Scientist: The target is the UPF0033 domain-containing protein from Bacillota. Its sequence is: MEIKIDLTGEVCPVPLWRVQEELKKLQPGDKITVITDFSRSVRNIVDLAVRLKYEYDLEEISPGIWEVSVIKG
The starting binder, a nanobody numbered sequentially along its chain, is: QVQLQESGGGLVQPGGSLRLSCIASGRTDLIYMTGWFRQVPGKERTFVSGIDWPDGTKYYVNSVKGRFTISRDRAKNTVYLQMNSLKPEDTAVYYCAASIRGDLHVYWGQGTQVTVSS

Computed backbone of the complex, before any changes:
């Protein structure tokens, strides 16, 4: 299962905490992808994934707009 | 895990001020992000303000900028929200929240009522 959420316009800690909330509901192997225009949120989400040892991917899909994916491990 | 307890809510006239406090206990050494949300009955909780615990960077929703100030006292494991120039639309239950390192869970307090009414 993959869910995708547009969080452009939101600031810390909203994108991070939204990712945490959704990951709690997902099953191992499921994926959440968020779109954010706030670079600190990208770092927070990646740091979350690294500490939990979940796979992640990130891409700047246009200037200042990031797509961040986390796969629940 | 952490436990959070809010205080400082109450009834105030428009234009007035209140200071909310949130005391954290438990694994407070792992806190890295804290903040405040508010909830009006029948609606979802909405973001008010946040603070990065290590470096102190502060975040606000646009509707409170210039009126509310978030701060923290790391020695007391306490987060504050100074609310000035209060408006009736600020009326809500205010919740403190925190994230800790290595845990997927976001921890929430029980809430404190703020009522702005003439």
């Amino acid at each position: 299962m993959e869910i995708k959420i547009d969080l452009t316009g939101e600031v810390c800690p909203v994108p991070l905490w939204r990712v945490q909330e959704e990951l709690k509901k997902l099953q191992p192997g499921d994926k959440i992808t968020v779109i954010t225009d706030f670079s600190r949120s990208v770092r927070n989400i990646v740091d979350l994934a690294v500490r939990l040892k979940y796979e992640y991917d990130l891409e700047e899909i246009s200037p200042g707009i990031w797509e961040v994916s986390v796969i629940k491990g | 895990q952490v436990q959070l307890q809010e205080s400082g809510g109450g009834l105030v006239q428009p234009g007035g001020s209140l200071r909310l406090s949130c005391i954290a206990s438990g694994r407070t050494d792992l806190i890295y992000m804290t903040g405040w949300f508010r909830q009006v009955p029948g609606k979802e909780r909405t973001f008010v303000s946040g603070i990065d615990w290590p470096d102190g960077t502060k975040y606000y929703v646009n509707s409170v900028k210039g009126r509310f100030t978030i701060s923290r006292d790391r020695a007391k494991n306490t987060v504050y929200l100074q609310m000035n120039s209060l408006k009736p639309e600020d009326t809500a239950v205010y919740y403190c929240a925190a994230s800790i390192r290595g845990d997927l869970h976001v921890y929430w307090g029980q809430g404190t009522q703020v009522t702005v009414s003439s």
No experiment backs any of this: the structures and the effects on binding are all model predictions. The first mutant carries two substitutions, tyrosine 59 to leucine in CDR2 and leucine 104 to phenylalanine in CDR3. How does it compare with the start?

Colleague: It is a much poorer predicted binder, so the start remains the incumbent. There, the binder's Tyr59 rests against the target's Cys12 and Phe38, while Leu104 sits among Leu23, Lys24 and Leu52 and its backbone hydrogen-bonds to Gln20. The mutant gives no reliable pose, so its new contacts can't be read, nor can the blame be divided between the two substitutions.

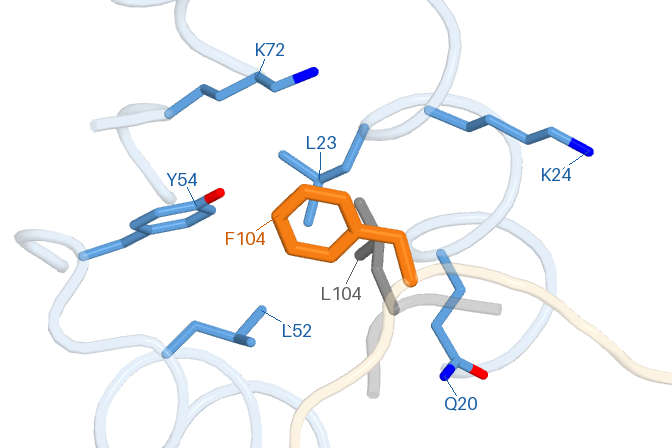
Close-up of leucine 104 to phenylalanine, with the old side chain in gray, the new one in orange and the target's Gln20, Leu23, Lys24, Leu52, Tyr54 and Lys72 in blue. Here and below, any dashes link polar atoms that lie close in one sampled model; the text counts only contacts that most of the models share.

Scientist: What about glycine 50 to methionine in CDR2 together with leucine 104 to arginine in CDR3?

Colleague: That pair is predicted to be severely damaging, and the incumbent stays. Gly50 only just reaches the target's Pro13, whereas Leu104 has the greasy surroundings I described. The model again fails to settle on a trustworthy pose. Arginine would bring a positive charge close to the target's Lys24, which probably doesn't help, but the methionine could be at fault too.

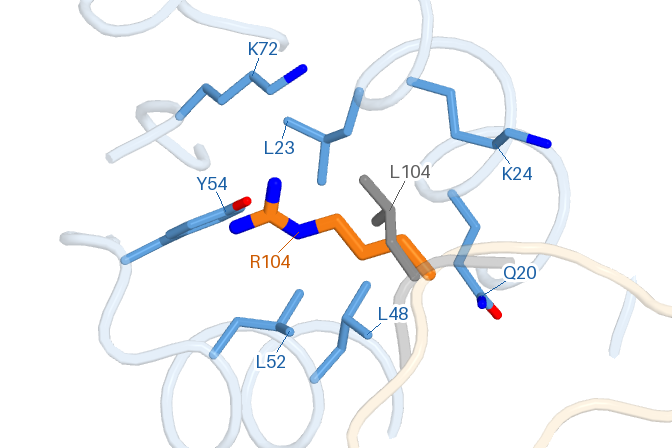
Close-up of leucine 104 to arginine, with the mutant laid onto the earlier design's pose and the target's Gln20, Leu23, Lys24, Leu48, Leu52, Tyr54 and Lys72 drawn.

Scientist: Now two in CDR3: arginine 101 to leucine and valine 106 to tryptophan.

Colleague: The modelled interface deteriorates, and the incumbent is kept. Arg101 lies against the target's Arg51, a like charge; Leu101 touches Arg51 and Asp47 instead. Val106 packs on Trp17 and Gln20, and Trp106 adds Pro13 and a hydrogen bond to Gln20. Yet the binder's Met33 and Ala97 lose their packing on Trp17, and Phe47 loses Val11. Perhaps the bulky tryptophan disturbs its neighbors, though the two substitutions are not separated.

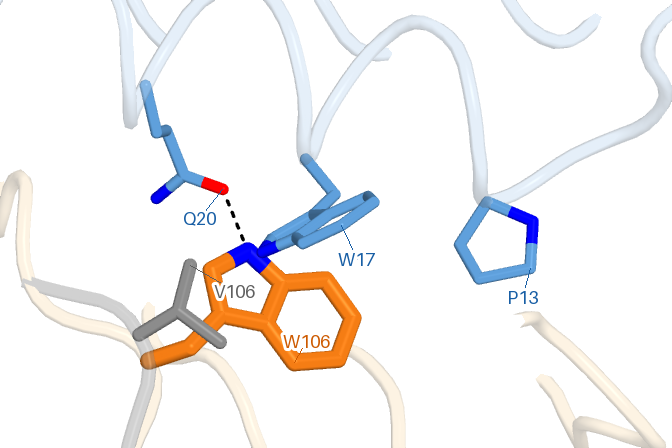
Close-up of valine 106 to tryptophan, with the target's Pro13, Trp17 and Gln20 drawn.

Scientist: Serine 99 to alanine, also in CDR3, is a single substitution. What does it do?

Colleague: Predicted affinity decreases sharply, so nothing carries forward. In the incumbent, the binder's Ser99 hydrogen-bonds to the target's Trp17 and Gln20 and packs on Trp17. Alanine has no hydroxyl with which to make side-chain hydrogen bonds, a likely reason for the loss. No dependable pose emerges for the mutant.

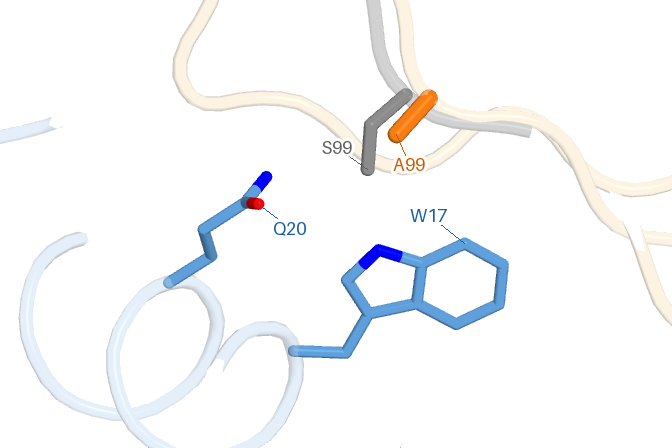
Close-up of serine 99 to alanine, with the target's Trp17 and Gln20 drawn.

Scientist: And alanine 98 to leucine with leucine 104 to tyrosine, both in CDR3?

Colleague: This mutant is a poorer predicted binder, and the incumbent holds. Residue 98 has only a marginal contact with the target's Trp17, before and after. Tyr104 keeps all the listed contacts of Leu104, including the backbone hydrogen bond to Gln20. What disappears is nearby: Ser99's hydrogen bond to Gln20 and His105's to Lys24. Those losses may explain the result, but not which substitution causes them.

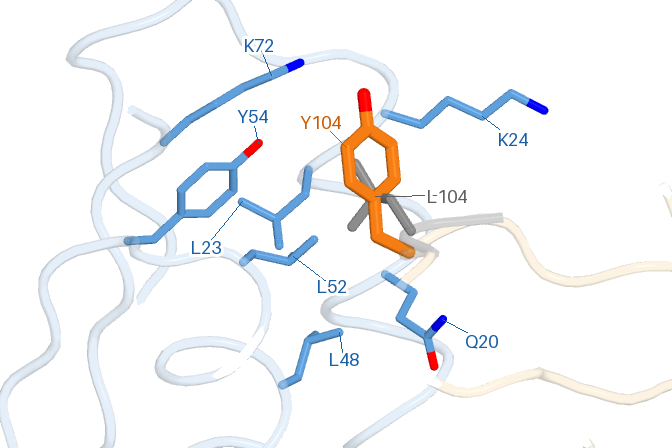
Close-up of leucine 104 to tyrosine, with the target's Gln20, Leu23, Lys24, Leu48, Leu52, Tyr54 and Lys72 drawn.

Scientist: Suppose valine 106 in CDR3 becomes isoleucine instead.

Colleague: That is predicted to be advantageous, and the mutant becomes the incumbent. Ile106 still packs on the target's Trp17 and now touches Glu21 rather than Gln20. The binder's Thr57 also gains contact with Arg40, while Ser99 loses its hydrogen bond to Gln20. Isoleucine is slightly larger than valine and equally greasy, so a modest gain in packing is a plausible reason.

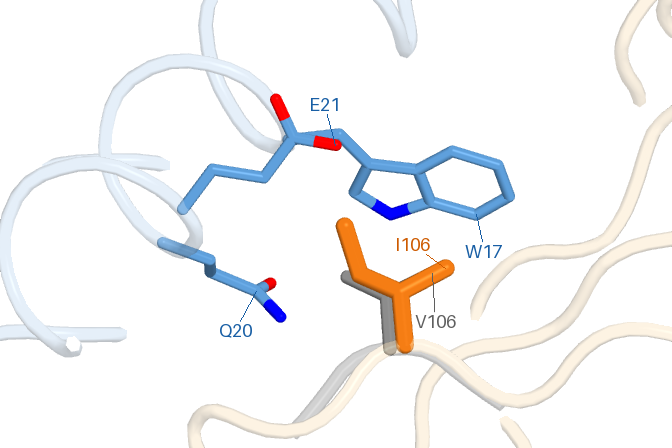
Close-up of valine 106 to isoleucine, with the target's Trp17, Gln20 and Glu21 drawn.

Scientist: With Ile106 in place, what does arginine 101 to aspartate do in CDR3?

Colleague: It is tolerated, with predicted affinity about level, so the incumbent stays as it is. Arg101 sits against the target's Arg51 with matching charges. Asp101 keeps the packing and forms a salt bridge with Arg51. On charge alone one would expect a gain, and the contacts don't say why none appears.

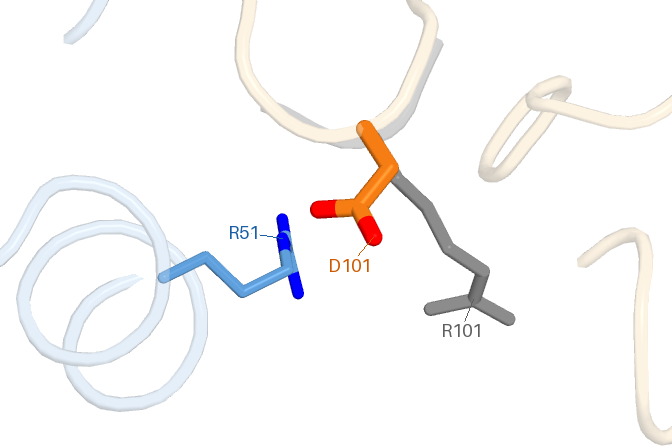
Close-up of arginine 101 to aspartate, with the target's Arg51 drawn.

Scientist: Next, tyrosine 32 to glutamine in CDR1.

Colleague: No real change in predicted binding, and the substitution isn't carried forward. The binder's Tyr32 packs on the target's Leu16 and hydrogen-bonds to Gln20. Gln32 makes only fleeting contact with Leu16 and Arg51. Meanwhile Met33 picks up Cys12 and Tyr59 picks up Val11, though Thr57 lets go of Arg40. The gains may offset the losses.

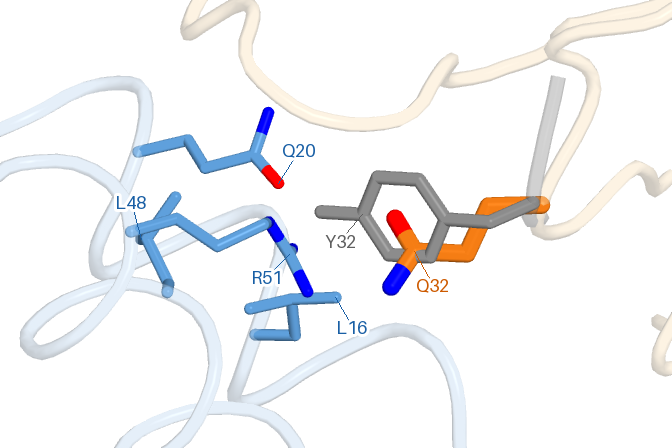
Close-up of tyrosine 32 to glutamine, with the target's Leu16, Gln20, Leu48 and Arg51 drawn.

Scientist: Back to CDR3: arginine 101 to glutamate?

Colleague: Also tolerated, and the incumbent is unchanged. Glu101 still lies against the target's Arg51, and the like-charge pairing is gone, but the model shows no salt bridge in its place. Together with the aspartate result, this suggests that reversing the charge here matters little to the prediction.

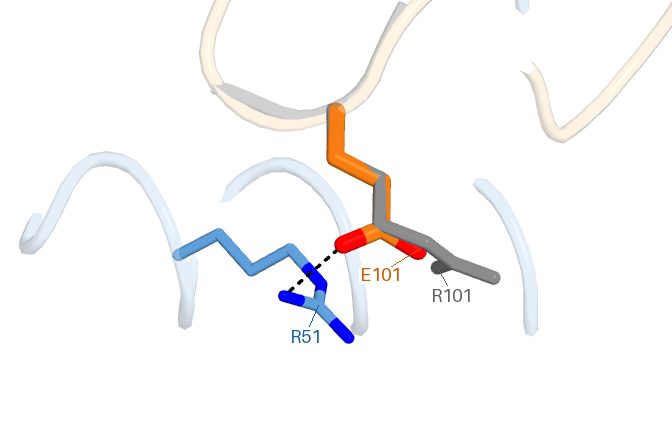
Close-up of arginine 101 to glutamate, with the target's Arg51 drawn.

Scientist: How does methionine 33 to tyrosine fare in CDR1?

Colleague: It is predicted to be strongly damaging, so methionine stays. Oddly, residue 33 packs on the target's Pro13 and Trp17 in both versions. Elsewhere, Thr57 loses Arg40 and Arg101 loses Arg51. Those are peripheral changes, and they hardly account for so large a drop.

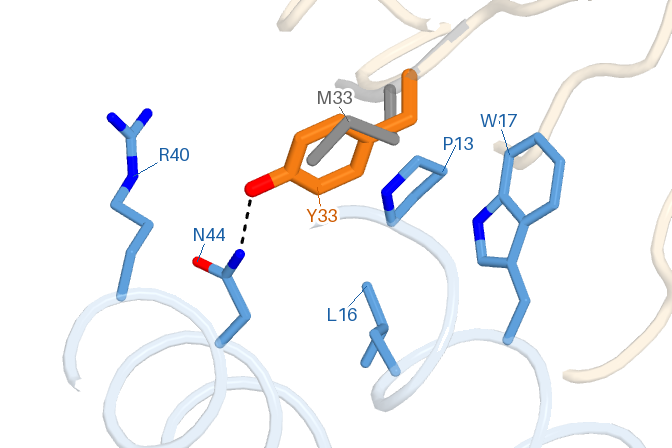
Close-up of methionine 33 to tyrosine, with the target's Pro13, Leu16, Trp17, Arg40 and Asn44 drawn.

Scientist: And leucine 30 to isoleucine, also in CDR1?

Colleague: Predicted affinity barely moves, and the incumbent remains. Neither side chain has a steady contact with the target. The one shift is at the binder's Tyr32, whose hydrogen bond passes from the target's Gln20 to Asn44. Swapping two greasy side chains of equal size away from the interface would be expected to do little.

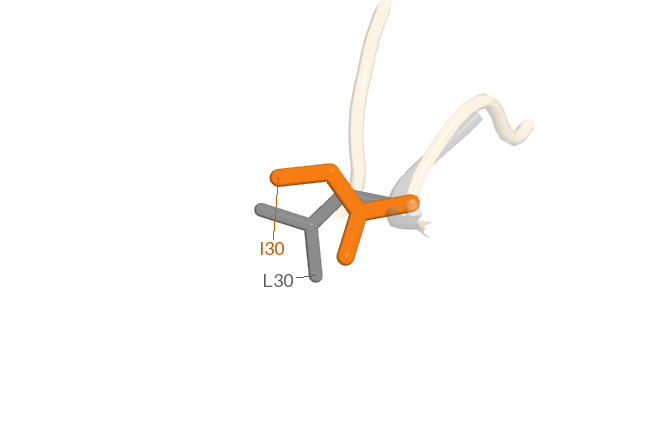
Close-up of leucine 30 to isoleucine, where no target residue is close enough to be drawn.

Scientist: Then methionine 33 to histidine.

Colleague: This one is tolerated, unlike tyrosine at the same position, but it brings no gain and is left behind. His33 keeps the packing on the target's Pro13 and Trp17. Tyr32 loses both Leu16 and its hydrogen bond to Gln20, while Tyr59 gains Val11. Histidine is smaller than tyrosine, so size may be what separates the two.

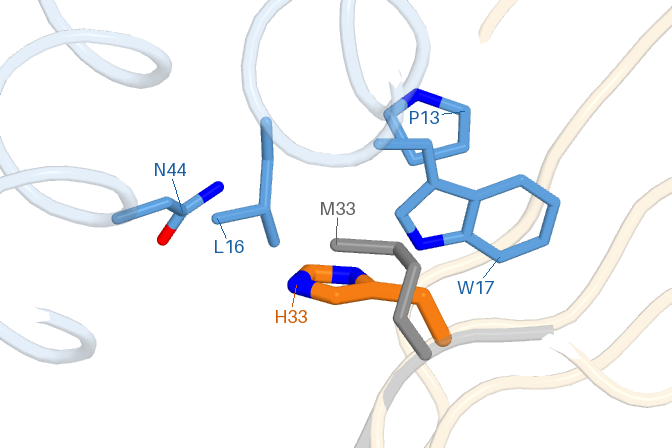
Close-up of methionine 33 to histidine, with the target's Pro13, Leu16, Trp17 and Asn44 drawn.

Scientist: Here is a pair: threonine 57 to aspartate in CDR2 and arginine 101 to tyrosine in CDR3.

Colleague: The modelled interface improves, and both substitutions join Ile106 in the new incumbent. Thr57 merely packs on the target's Arg40; Asp57 forms a salt bridge with it, as opposite charges should favor. Tyr101 still packs on Arg51, without Arg101's like charge. Met33 also gains Cys12. The pair is never split, so neither substitution can claim the gain.

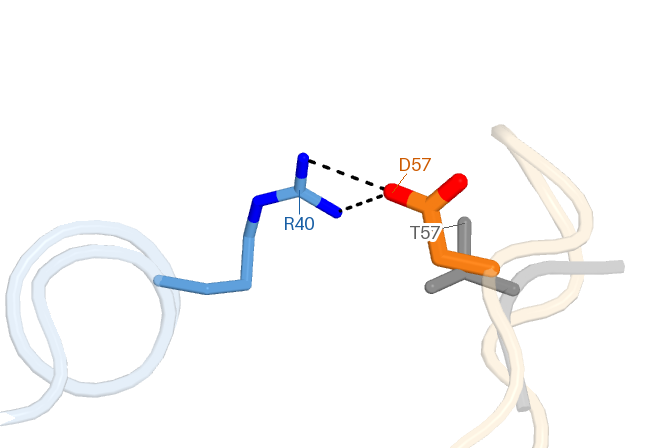
Close-up of threonine 57 to aspartate, with the target's Arg40 drawn.

Scientist: Does methionine 33 to tyrosine behave differently in this new background?

Colleague: No, it is again a far poorer predicted binder, and the incumbent keeps Met33. Tyr33 holds the packing on the target's Cys12, Pro13 and Trp17 and even adds a hydrogen bond to the backbone of Cys12. The binder's Phe47 loses Val11. The listed contacts don't explain the size of the penalty, but it appears in both backgrounds.

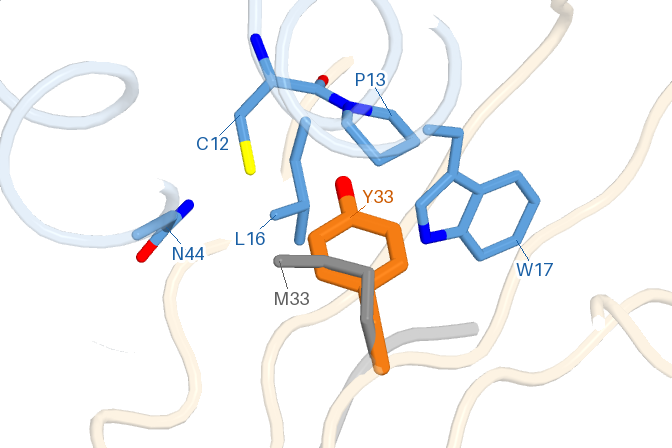
Close-up of methionine 33 to tyrosine in the later design, with the target's Cys12, Pro13, Leu16, Trp17 and Asn44 drawn.

Scientist: Aspartate 55 to phenylalanine, in CDR2?

Colleague: Predicted affinity decreases, so the aspartate is kept. Asp55 makes a salt bridge with the target's Arg40. Phe55 has no charge to offer and packs on Arg43 instead. Losing that charge pairing is the likely cause.

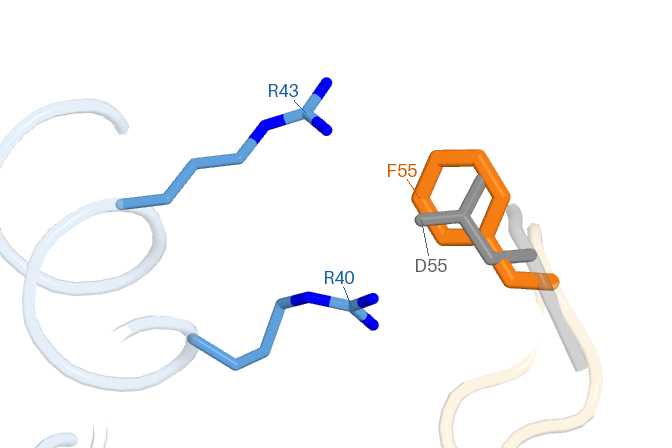
Close-up of aspartate 55 to phenylalanine, with the target's Arg40 and Arg43 drawn.

Scientist: Tyrosine 59 to methionine, also in CDR2, tests that position alone.

Colleague: It is predicted to be badly damaging, and the incumbent stands. Tyr59 packs on the target's Cys12 and Phe38 and, in this incumbent, hydrogen-bonds to Arg40. Met59 keeps the packing but cannot replace the hydrogen bond, which probably contributes to the drop.

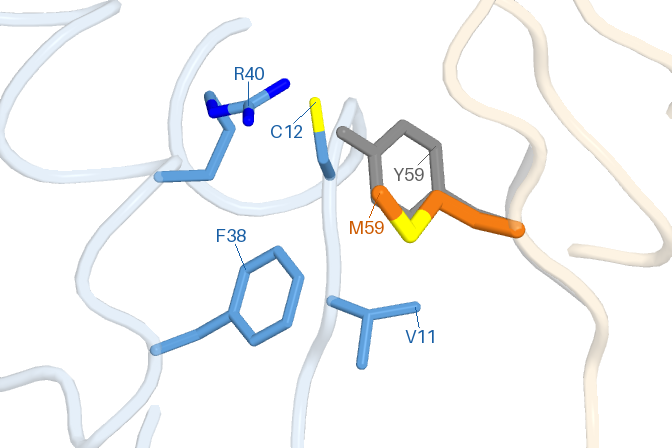
Close-up of tyrosine 59 to methionine, with the target's Val11, Cys12, Phe38 and Arg40 drawn.

Scientist: What of tyrosine 59 to isoleucine with leucine 104 to tryptophan in CDR3?

Colleague: The mutant is a far poorer predicted binder, with no pose worth trusting, and is dropped. Isoleucine lacks the tyrosine's hydroxyl and ring. Leu104, which now also touches the target's Gln20 and Leu48, gives way to a much bulkier side chain. Losing Tyr59 is costly in the methionine mutant, so it may be here, but tryptophan's share is unknown.

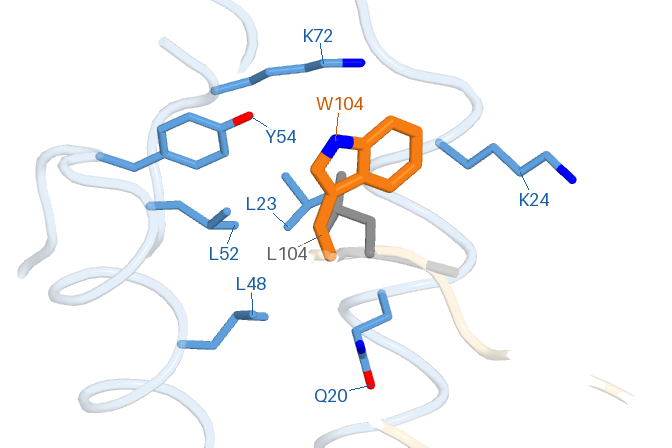
Close-up of leucine 104 to tryptophan, with the target's Gln20, Leu23, Lys24, Leu48, Leu52, Tyr54 and Lys72 drawn.

Scientist: Aspartate 52 to glutamine, in CDR2?

Colleague: Tolerated: the prediction is about even, and Asp52 remains. Its salt bridge with the target's Arg40 is replaced by hydrogen bonds to Arg40 and Asn44, plus packing on Arg40. Glutamine is uncharged but still polar, which may be why the exchange balances.

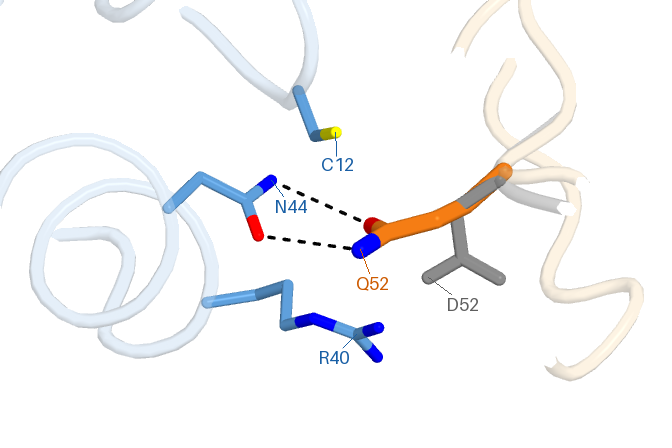
Close-up of aspartate 52 to glutamine, with the target's Cys12, Arg40 and Asn44 drawn.

Scientist: And threonine 34 to serine in CDR1?

Colleague: It is a better predicted binder and becomes the incumbent. Residue 34 only grazes the target's Trp17 in either form. The visible change is that the binder's Ser99 regains its hydrogen bond to Gln20. Serine is a little smaller than threonine, but how that would lead to the gain is unclear.

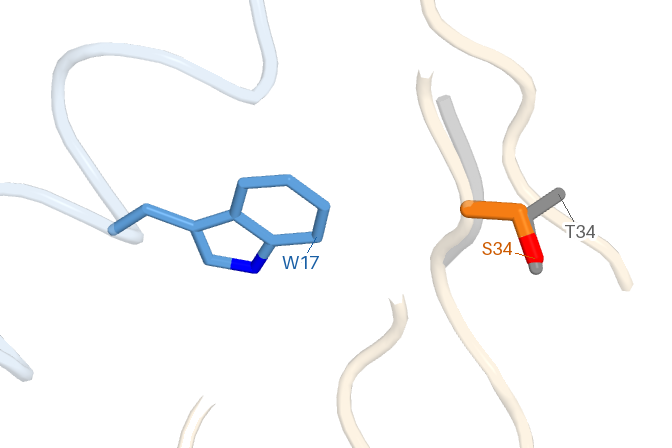
Close-up of threonine 34 to serine, with the target's Trp17 drawn.

Scientist: Which design finishes ahead, then?

Colleague: That mutant, with Ser34, Asp57, Tyr101 and Ile106. It is predicted to bind far better than the start, though whether it binds at all is unknown. Its sequence is: QVQLQESGGGLVQPGGSLRLSCIASGRTDLIYMSGWFRQVPGKERTFVSGIDWPDGDKYYVNSVKGRFTISRDRAKNTVYLQMNSLKPEDTAVYYCAASIYGDLHIYWGQGTQVTVSS

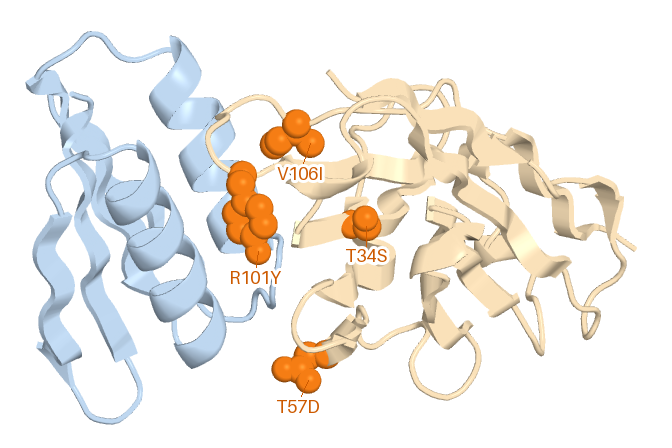
The whole final complex, with the target in pale blue, the binder in pale orange and the side chains that differ from the start as orange spheres.

Scientist: So what does this target want from a binder?

Colleague: The predictions favor a greasy center with polar anchors around it. Around the target's Trp17, they favor a compact greasy side chain at 106, with isoleucine ahead of valine, and serine at 99 for its hydrogen bonds. At 33, methionine or histidine serves, while tyrosine is heavily penalized.

Around Arg40, they favor negative or polar side chains: aspartate at 55 rather than phenylalanine, and aspartate or glutamine at 52. Aspartate at 57 looks promising, but it is only tested alongside Tyr101. Tyrosine at 59 is worth keeping, since methionine alone is costly there.

Leucine at 104 suits the pocket lined by Leu23, Lys24, Leu48 and Leu52. Every replacement tried does worse, though always with a second substitution. Position 101, facing Arg51, is forgiving: aspartate and glutamate match arginine, and tyrosine appears in an improved pair. Position 32 also accepts a change to glutamine.

The things to avoid are losing the hydroxyl at 99, losing the tyrosine at 59 and giving up the charge at 55 for a greasy ring. Keeping the listed contacts isn't enough either, as tyrosine at 33 shows.